A phenylalanine sits at the end of a strand, among hydrophobic neighbours and flanking charges, at the centre of this site on a cytosolic protein from Caldalkalibacillus thermarum. The binder is an antibody Fv.

Target: MGWRDFLSNRVETSDTHPNENLKTRYYKTTQQQAMRFLKDLIEQDSRLRLLSYSEEHAEITAEYIKPKKAFMVISVIMVFPYRTAVDFTISTQTLWPTDWGFSRNQVQYFYRKLDGRFEFAGTGLGAQKG

Starting design: VH: QVQLQQPGTDLVKPGASVKLSCKASGYILTSTVVHWVKQRPGQGLEWIGNIFPKKGLVNQNEKFKNKATLTVDKSSSTAYMHLSSLTSEDSAVYYCAIIYNDPIYWGQGTTLTVSS VL: DIVMTQSQKFMSTSVGDRVSVTCKASQNIDNDVAWYQQKPGQSPKALIYSASIRASGVPDRFTGSGSGTDFTLTISDVQSEDLTEYFCEQHDSIPLTFGGGTKLEIK

The predicted pose of the binder on its target:
Amino acid sequence: MGWRDFLSNRVETSDTHPNENLKTRYYKTTQQQAMRFLKDLIEQDSRLRLLSYSEEHAEITAEYIKPKKAFMVISVIMVFPYRTAVDFTISTQTLWPTDWGFSRNQVQYFYRKLDGRFEFAGTGLGAQKG
Amino acid sequence: QVQLQQPGTDLVKPGASVKLSCKASGYILTSTVVHWVKQRPGQGLEWIGNIFPKKGLVNQNEKFKNKATLTVDKSSSTAYMHLSSLTSEDSAVYYCAIIYNDPIYWGQGTTLTVSS
Amino acid sequence: DIVMTQSQKFMSTSVGDRVSVTCKASQNIDNDVAWYQQKPGQSPKALIYSASIRASGVPDRFTGSGSGTDFTLTISDVQSEDLTEYFCEQHDSIPLTFGGGTKLEIK
């Protein structure tokens, strides 16, 4: 499945993703705190333009202006008290069937930023123990 | 303002089934996770399970595996819990709850009475 | 299943006092504890997340502490509206489980 992610122009994280680095990551924080942090990251990044920010929809959308034109959708949903799931969908706007790992690398970039700010609670299925 | 509306009471006969509803307003149901909790007098609170509509996932307390089925109707913004083979032990207040932003929002509860 | 034990079912206190409600987990659950208040005839209301983080809109007189297995909800300067029932809850592991509750009563 690593080859499938590299050979795709779109990446979507999920709780059951076969690539461990693209499984949904959970953090000990609130929806609002995580969304505000991500909004600030996007607004401070010259590669990105914020398109929408909606706490009601638990969603942030942005577009990459460079180095490749791409769309990003971020889902931020609290599943347990102070336990929040963050998911990414990134797709490049290209006629080619692949973006040579760009979308995957951007997901990993954002997860590293989140890991540095919030306490990581695990991956997959609500980050449950047991 | 976020609100969860539940019917106040429901009266059913033993052996029957019931479908308890939790209607959401002031938020998007698929942007949250819906939890269900049972409270009997003197028995405290029991978590039944949750449903995560965006991911299509249900986590359920094994105790209620064959008792409760959790579903969501996205078009009506309503979560449902179907309880089967009702007995007097199912007489309780049933709450739905969501975790949306901070605080947790609870429905007002449905008092289910199973009367022989 | 993780058992959450609130050993005191009832506690007597007076307005203006400091009172502490305790909760013990049957195993280490780190800080994955919430505290709820429930008034008669009402649904629960969240007070504390993550053992020590106050929920939005909750007065400063409510504080949570503890980690591992022993957790405490402390109410400083008790008000008349605080004379009700309190539950702890763990969300470390499925199924989520609640303590049996502690009712604060007037002395």

All structures and outcomes here are computed, and none has been tested experimentally. Numbering runs sequentially along each chain. Binder residues are marked heavy or light; all others are the target's.

## Step 1: Both chains

Heavy Ser31 hydrogen-bonds to the His57 backbone, and heavy Lys55 pairs with Asp15 and Asp87. Light Tyr49 rests against Pro81 and Tyr82, light Leu96 against Phe80. Does heavy Ser31→Tyr/Lys55→Asn with light Tyr49→Val/Leu96→Tyr weaken binding?

Prediction: Yes, greatly. The hydrogen bond and salt bridges vanish, and light His91 leaves Pro81. These losses probably matter, though no single replacement can be blamed.

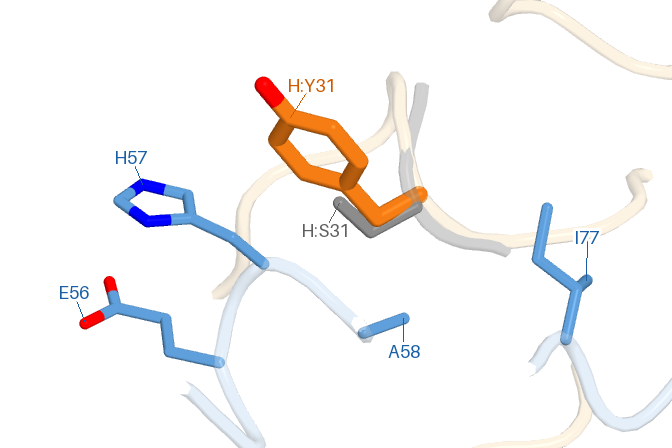
Heavy Ser31→Tyr near Glu56 and His57, with the old side chain gray, the new one orange and the target blue. Each close-up shows one of several predicted models, with close polar atoms joined by dashes; only those that persist from model to model count as bonds in the text.

## Step 2: Near Ser75 and Phe80

Heavy Lys54 hydrogen-bonds to Ser75 and contacts Ile77, while light Leu96 meets Phe80. Would heavy Lys54→Arg with light Leu96→Ala be worth keeping?

Prediction: Yes, binding improves, and this becomes the working design. Arginine keeps those contacts and adds hydrogen bonds to the His57 and Ala58 backbone, plausibly through its broad guanidinium group. Alanine only grazes Phe80, which heavy Trp47 now meets.

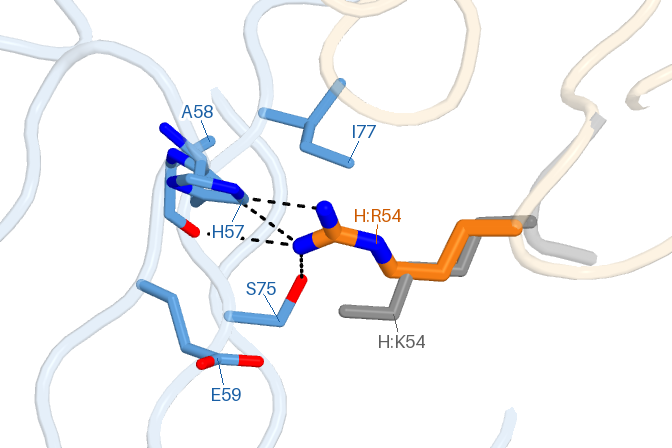
Heavy Lys54→Arg with His57, Ala58, Ser75 and Ile77.

## Step 3: Heavy 55 and light 93

Besides its salt bridges, heavy Lys55 hydrogen-bonds to Thr24. Light Ser93 brushes the target's tail. Should I expect heavy Lys55→Glu with light Ser93→Gly to boost binding?

Prediction: No, expect a decline. Glutamate loses the lysine's bonds and puts negative charge beside Asp87, so repulsion is a likely cause.

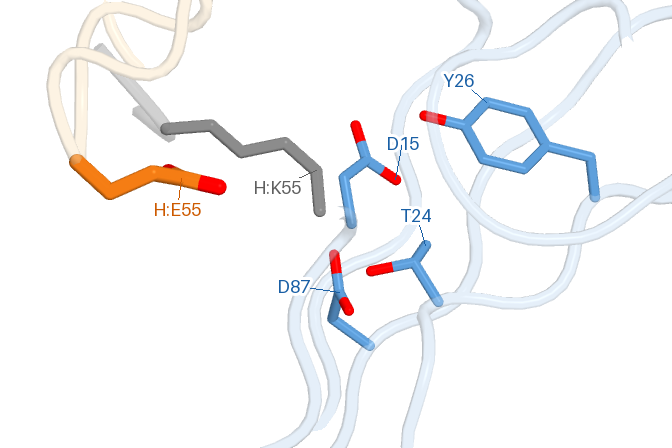
Heavy Lys55→Glu with Asp15, Thr24 and Asp87.

## Step 4: Heavy 54 and light 94

Heavy Arg54 bonds to His57, Ala58 and Ser75, while light Ile94 skims Ala127 and Gln128. Does heavy Arg54→Lys with light Ile94→Phe sacrifice binding strength?

Prediction: Yes, strength is sacrificed. Lysine pairs with Glu59, and phenylalanine gains contact with Gln128 and Lys129. These gains apparently fail to make up for arginine's hydrogen bonds.

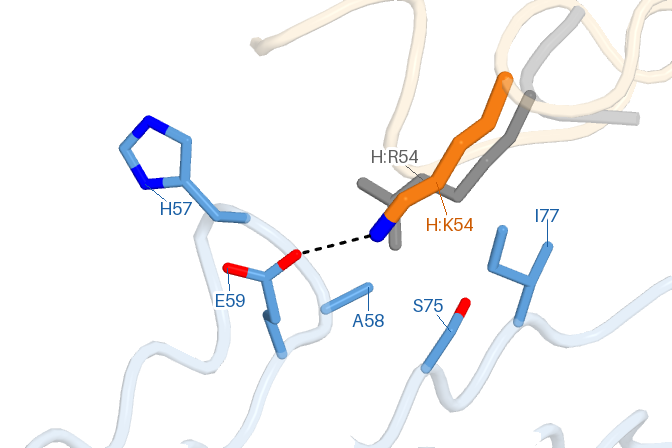
Heavy Arg54→Lys with His57, Ala58, Glu59 and Ser75.

## Step 5: Around CDR-H2

Near heavy Arg54, heavy Leu57 touches Asp15 and Leu125. Light Ile53 meets Tyr82, and light Asp92 lies loosely by Arg83 and the tail. Does heavy Arg54→Lys/Leu57→Trp with light Ile53→Met/Asp92→Ser bind better or worse?

Prediction: Much worse. Tryptophan adds a hydrogen bond to Asp15, but arginine's bonds disappear again and methionine hardly reaches Tyr82. Either loss could contribute.

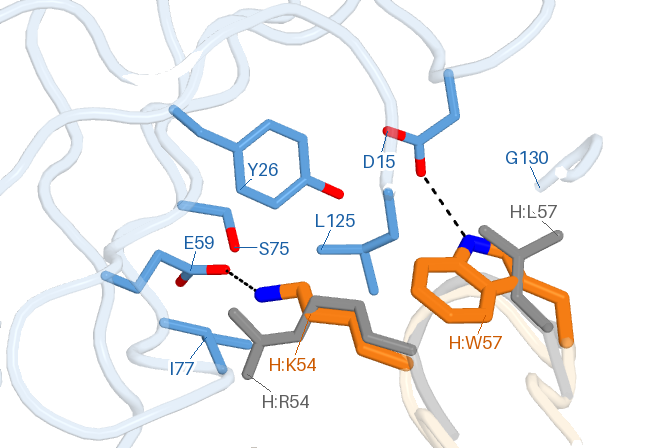
Heavy Arg54→Lys/Leu57→Trp with Asp15, Glu59, Ile77 and Leu125.

## Step 6: The CDR1 loops

Heavy Ser31 now bonds to the backbone of Glu56 and His57, and light Asp30 pairs with Lys28. Might heavy Ser31→Asn with light Asp30→Leu make a weaker binder?

Prediction: Yes, a far weaker one. Asparagine touches His57 without the hydrogen bonds, and leucine cannot form the salt bridge. Polarity alone seems insufficient to stand in for serine.

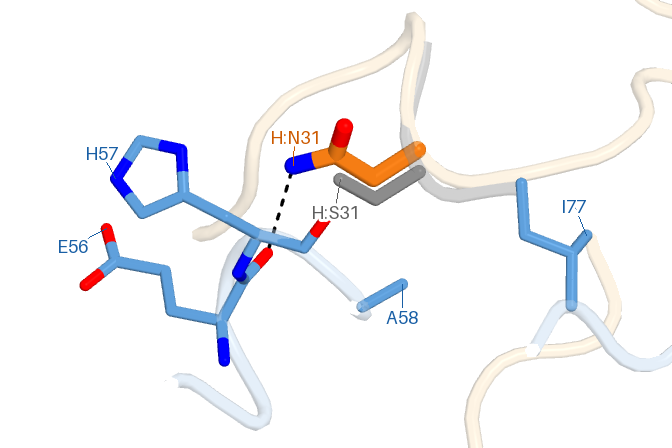
Heavy Ser31→Asn with Glu56 and His57.

## Step 7: Across the strands

Heavy Phe52 covers Ile77, Val79 and Ala85, between heavy Ser31 and Arg54 at His57 and heavy Leu57 at Asp15. Is heavy Ser31→Lys/Phe52→Trp/Arg54→Thr/Leu57→Arg worth adopting?

Prediction: No, binding declines sharply. Tryptophan trades Ile77 for Tyr26, and the new arginine pairs with Asp15 while heavy Lys55 loses it. Neither lysine nor threonine bonds to the His57 loop, a plausible cost.

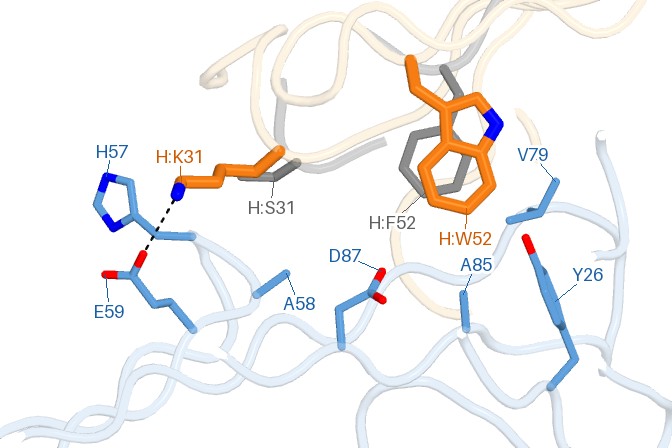
Heavy Ser31→Lys/Phe52→Trp with Tyr26, His57, Val79 and Ala85.

## Step 8: Near Val79 and Tyr82

Heavy Val33 sits against Val79, and light Ile53 against Tyr82. Should I expect a boost from heavy Val33→Trp with light Ile53→Val?

Prediction: No, expect a steep decline. The complex cannot be placed reliably, so new contacts are unknown. Tryptophan may simply be too large here.

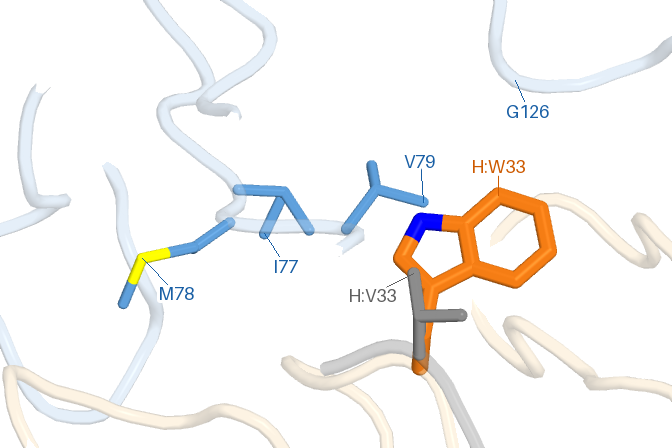
Heavy Val33→Trp with Ile77, Met78 and Val79.

## Step 9: Two target loops

Heavy Ser31 bonds to the Glu56 loop, which heavy Tyr100 brushes. Light Tyr49 and Ile53 contact Pro81 and Tyr82 respectively. Does heavy Ser31→Met/Tyr100→Gly with light Tyr49→Gly/Ile53→Val cost binding strength?

Prediction: Yes, a great deal. Valine keeps Tyr82, but the glycines make little contact, and heavy Met31 and Arg54 both lack backbone hydrogen bonds. The damage is probably shared.

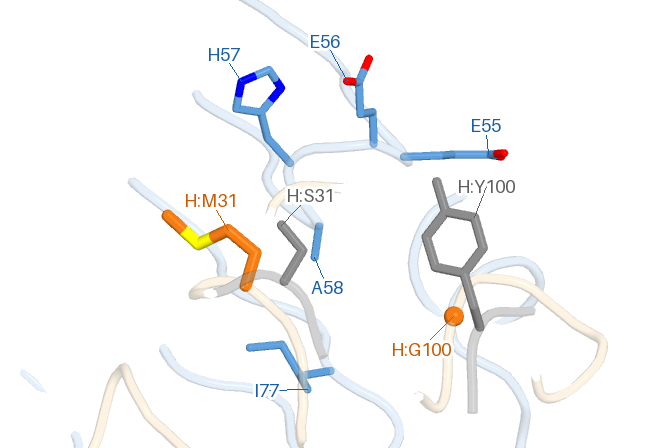
Heavy Ser31→Met/Tyr100→Gly with Glu55, Glu56 and His57.

## Step 10: Near Val79 and Pro81

Heavy Val33 touches Val79, and light Tyr49 touches Pro81. Does heavy Val33→Tyr with light Tyr49→Ile leave binding better or worse?

Prediction: Far worse. Isoleucine retains Pro81. Tyrosine spreads over Ile77 and Val79 while heavy Phe52 loses Val79 and Ala85, suggesting that a large ring crowds its neighbour.

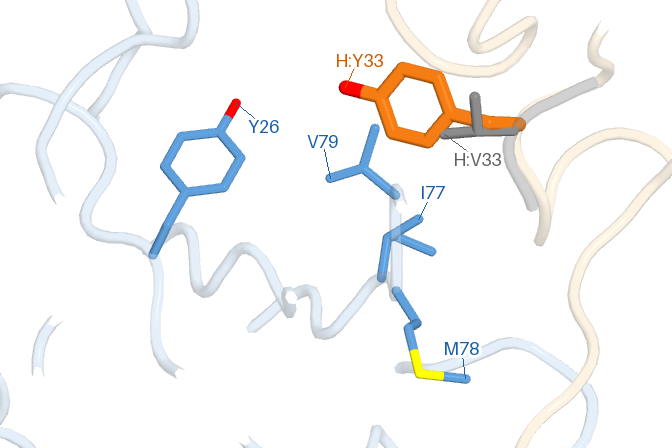
Heavy Val33→Tyr with Ile77 and Val79.

## Step 11: CDR-H1 and CDR-H3

Heavy Ile28 lies against Glu56 and His57, and heavy Asn101 grazes Gln31, Glu55 and Met78. Would heavy Ile28→Pro/Asn101→Gln weaken the binder?

Prediction: No, it is stronger, and both replacements enter the working design. Proline keeps the same contacts, glutamine only skims Met78, and heavy Tyr100 bonds to the Glu56 backbone. Proline may stiffen its loop, but the contacts leave the cause open.

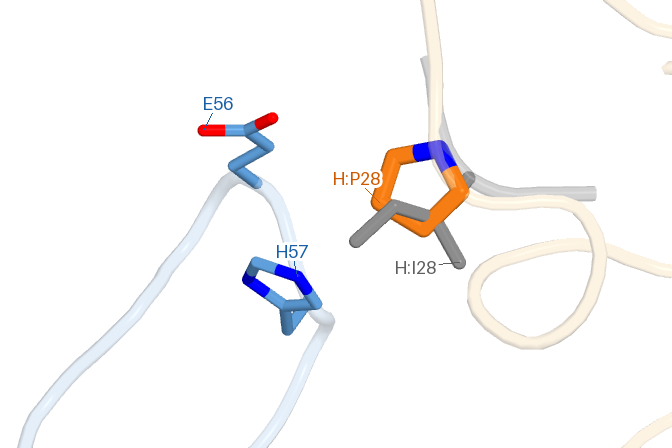
Heavy Ile28→Pro with Glu56 and His57.

## Step 12: Heavy 31 and light 49

Heavy Ser31 bonds to Glu56 and His57, and light Tyr49 lies over Pro81 and Tyr82. Is heavy Ser31→Phe with light Tyr49→Trp worth keeping?

Prediction: No, binding falls steeply. Tryptophan preserves its contacts, but phenylalanine cannot make serine's hydrogen bonds, and heavy Arg54 and Tyr100 also lose backbone bonds. Bulk beside His57 seems disruptive.

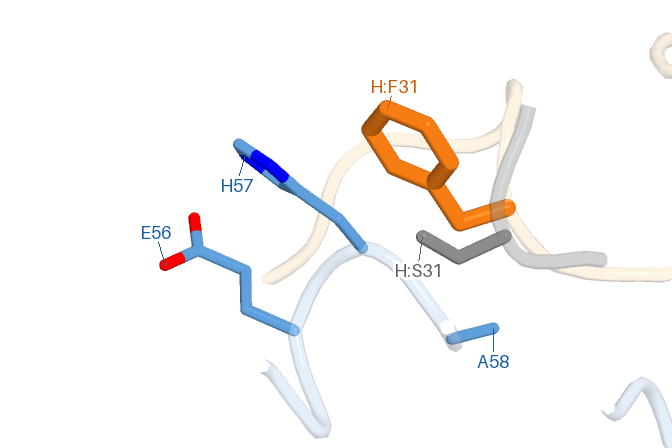
Heavy Ser31→Phe with Glu56, His57 and Ala58.

## Step 13: The periphery

Heavy Thr32 grazes Ile77, heavy Gly56 and Pro103 have no lasting target contact, and light Asp92 currently pairs with Lys129. Should I expect heavy Thr32→Val/Gly56→Asp/Pro103→Glu with light Asp92→His to boost binding?

Prediction: Yes, a boost is likely, and the working design takes all four. The new residues make little or no contact, and the salt bridge goes. Heavy Phe52 regains Ile77 and Ala85, and heavy Lys55 regains Thr24, so the benefit may be indirect.

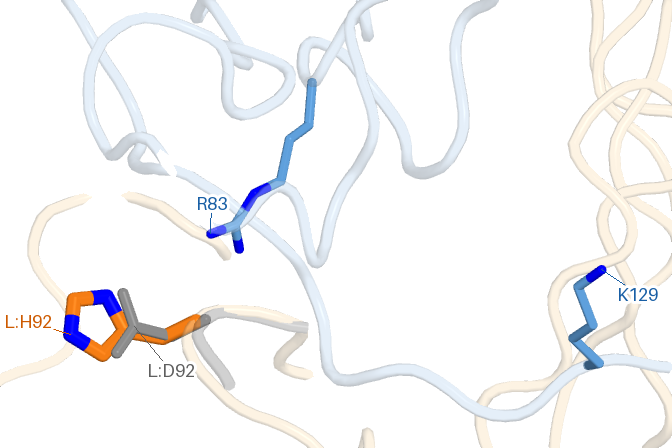
Light Asp92→His with Arg83 and Lys129.

## Step 14: Near Leu125 and Glu56

Heavy Asn59 touches Leu125, and heavy Tyr100 rests on Glu56, bonding to its backbone. Does heavy Asn59→Trp/Tyr100→His sacrifice binding strength?

Prediction: Yes, it does. Tryptophan bonds to the Leu125 backbone and reaches Gly126, but the shorter histidine scarcely meets Glu56. That loss may outweigh the gain.

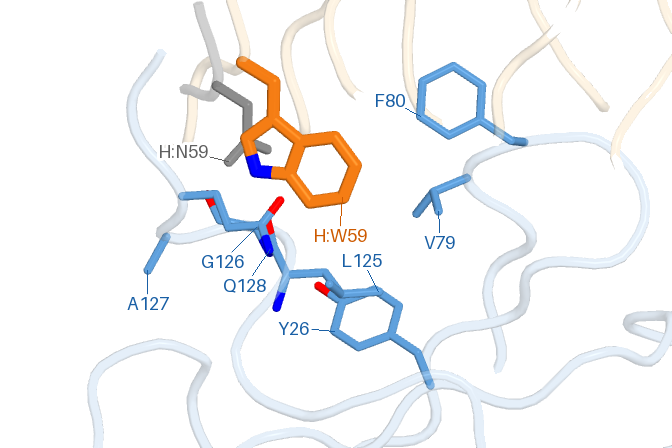
Heavy Asn59→Trp with Leu125 and Gly126.

## Step 15: Within CDR-H3

Heavy Ile99 contacts Met78, Phe80 and Pro81. Heavy Asp102 touches Thr30 and Met78 and bonds to the Gln31 and Gln32 backbone. Is binding better or worse with heavy Ile99→Gly/Asp102→Asn?

Prediction: Neither; it looks about equal, so the working design stands. Glycine gives up the hydrophobic packing. Asparagine bonds to Thr30 and Gln32, and heavy Gln101 gains backbone bonds to Gln31 and Gln32, perhaps compensating.

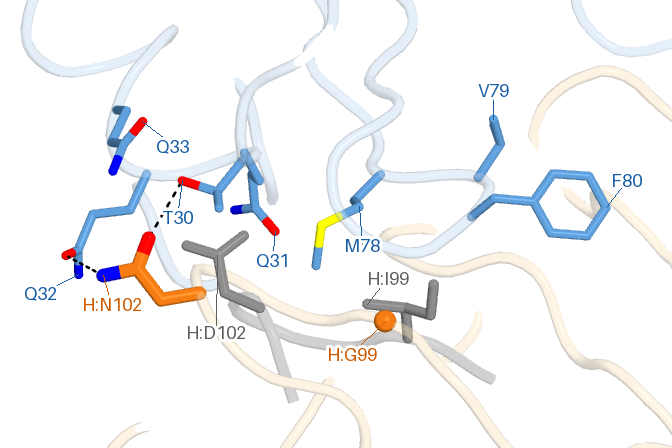
Heavy Ile99→Gly/Asp102→Asn with Thr30, Gln32, Met78 and Phe80.

## What does this target want?

The best design comes from step 13. It carries heavy Ile28→Pro/Thr32→Val/Lys54→Arg/Gly56→Asp/Asn101→Gln/Pro103→Glu and light Asp92→His/Leu96→Ala. Its interface is confidently modelled, and its predicted binding is far better than at the start.

Final design: VH: QVQLQQPGTDLVKPGASVKLSCKASGYPLTSVVVHWVKQRPGQGLEWIGNIFPRKDLVNQNEKFKNKATLTVDKSSSTAYMHLSSLTSEDSAVYYCAIIYQDEIYWGQGTTLTVSS VL: DIVMTQSQKFMSTSVGDRVSVTCKASQNIDNDVAWYQQKPGQSPKALIYSASIRASGVPDRFTGSGSGTDFTLTISDVQSEDLTEYFCEQHHSIPATFGGGTKLEIK

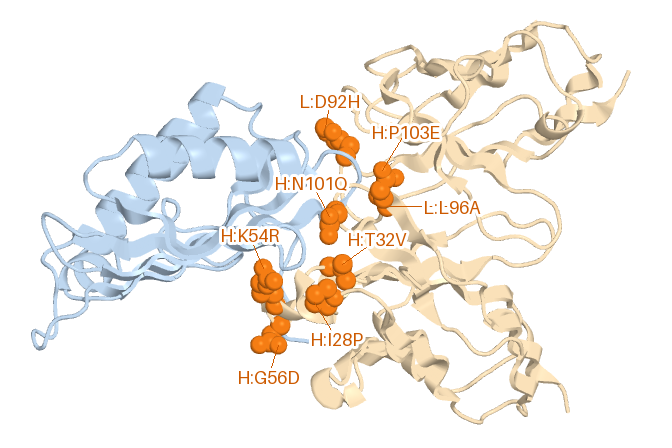
The final complex, target pale blue and binder pale orange, with changed side chains as orange spheres.

The predictions favor close packing along the stretch from Ile77 to Tyr82. Compact heavy Val33 and aromatic heavy Phe52 cover Val79. Heavy His35 and Trp47 and light His91 and Ala96 surround Phe80, while light Tyr49 and Ile53 meet Tyr82.

Around that core, they favor hydrogen bonds to the backbone from Glu56 to Ala58, supplied by small heavy Ser31 and long heavy Arg54 and Tyr100. Charges should be complementary, with heavy Lys55 facing Asp15 and Asp87, and acidic light-chain residues facing Lys28.

They disfavor larger residues at heavy 31, big rings at heavy 33 and an acid at heavy 55. Extra contacts with the target's tail bring no evident predicted gain. Because every step combines replacements, each of these single-position preferences remains an inference.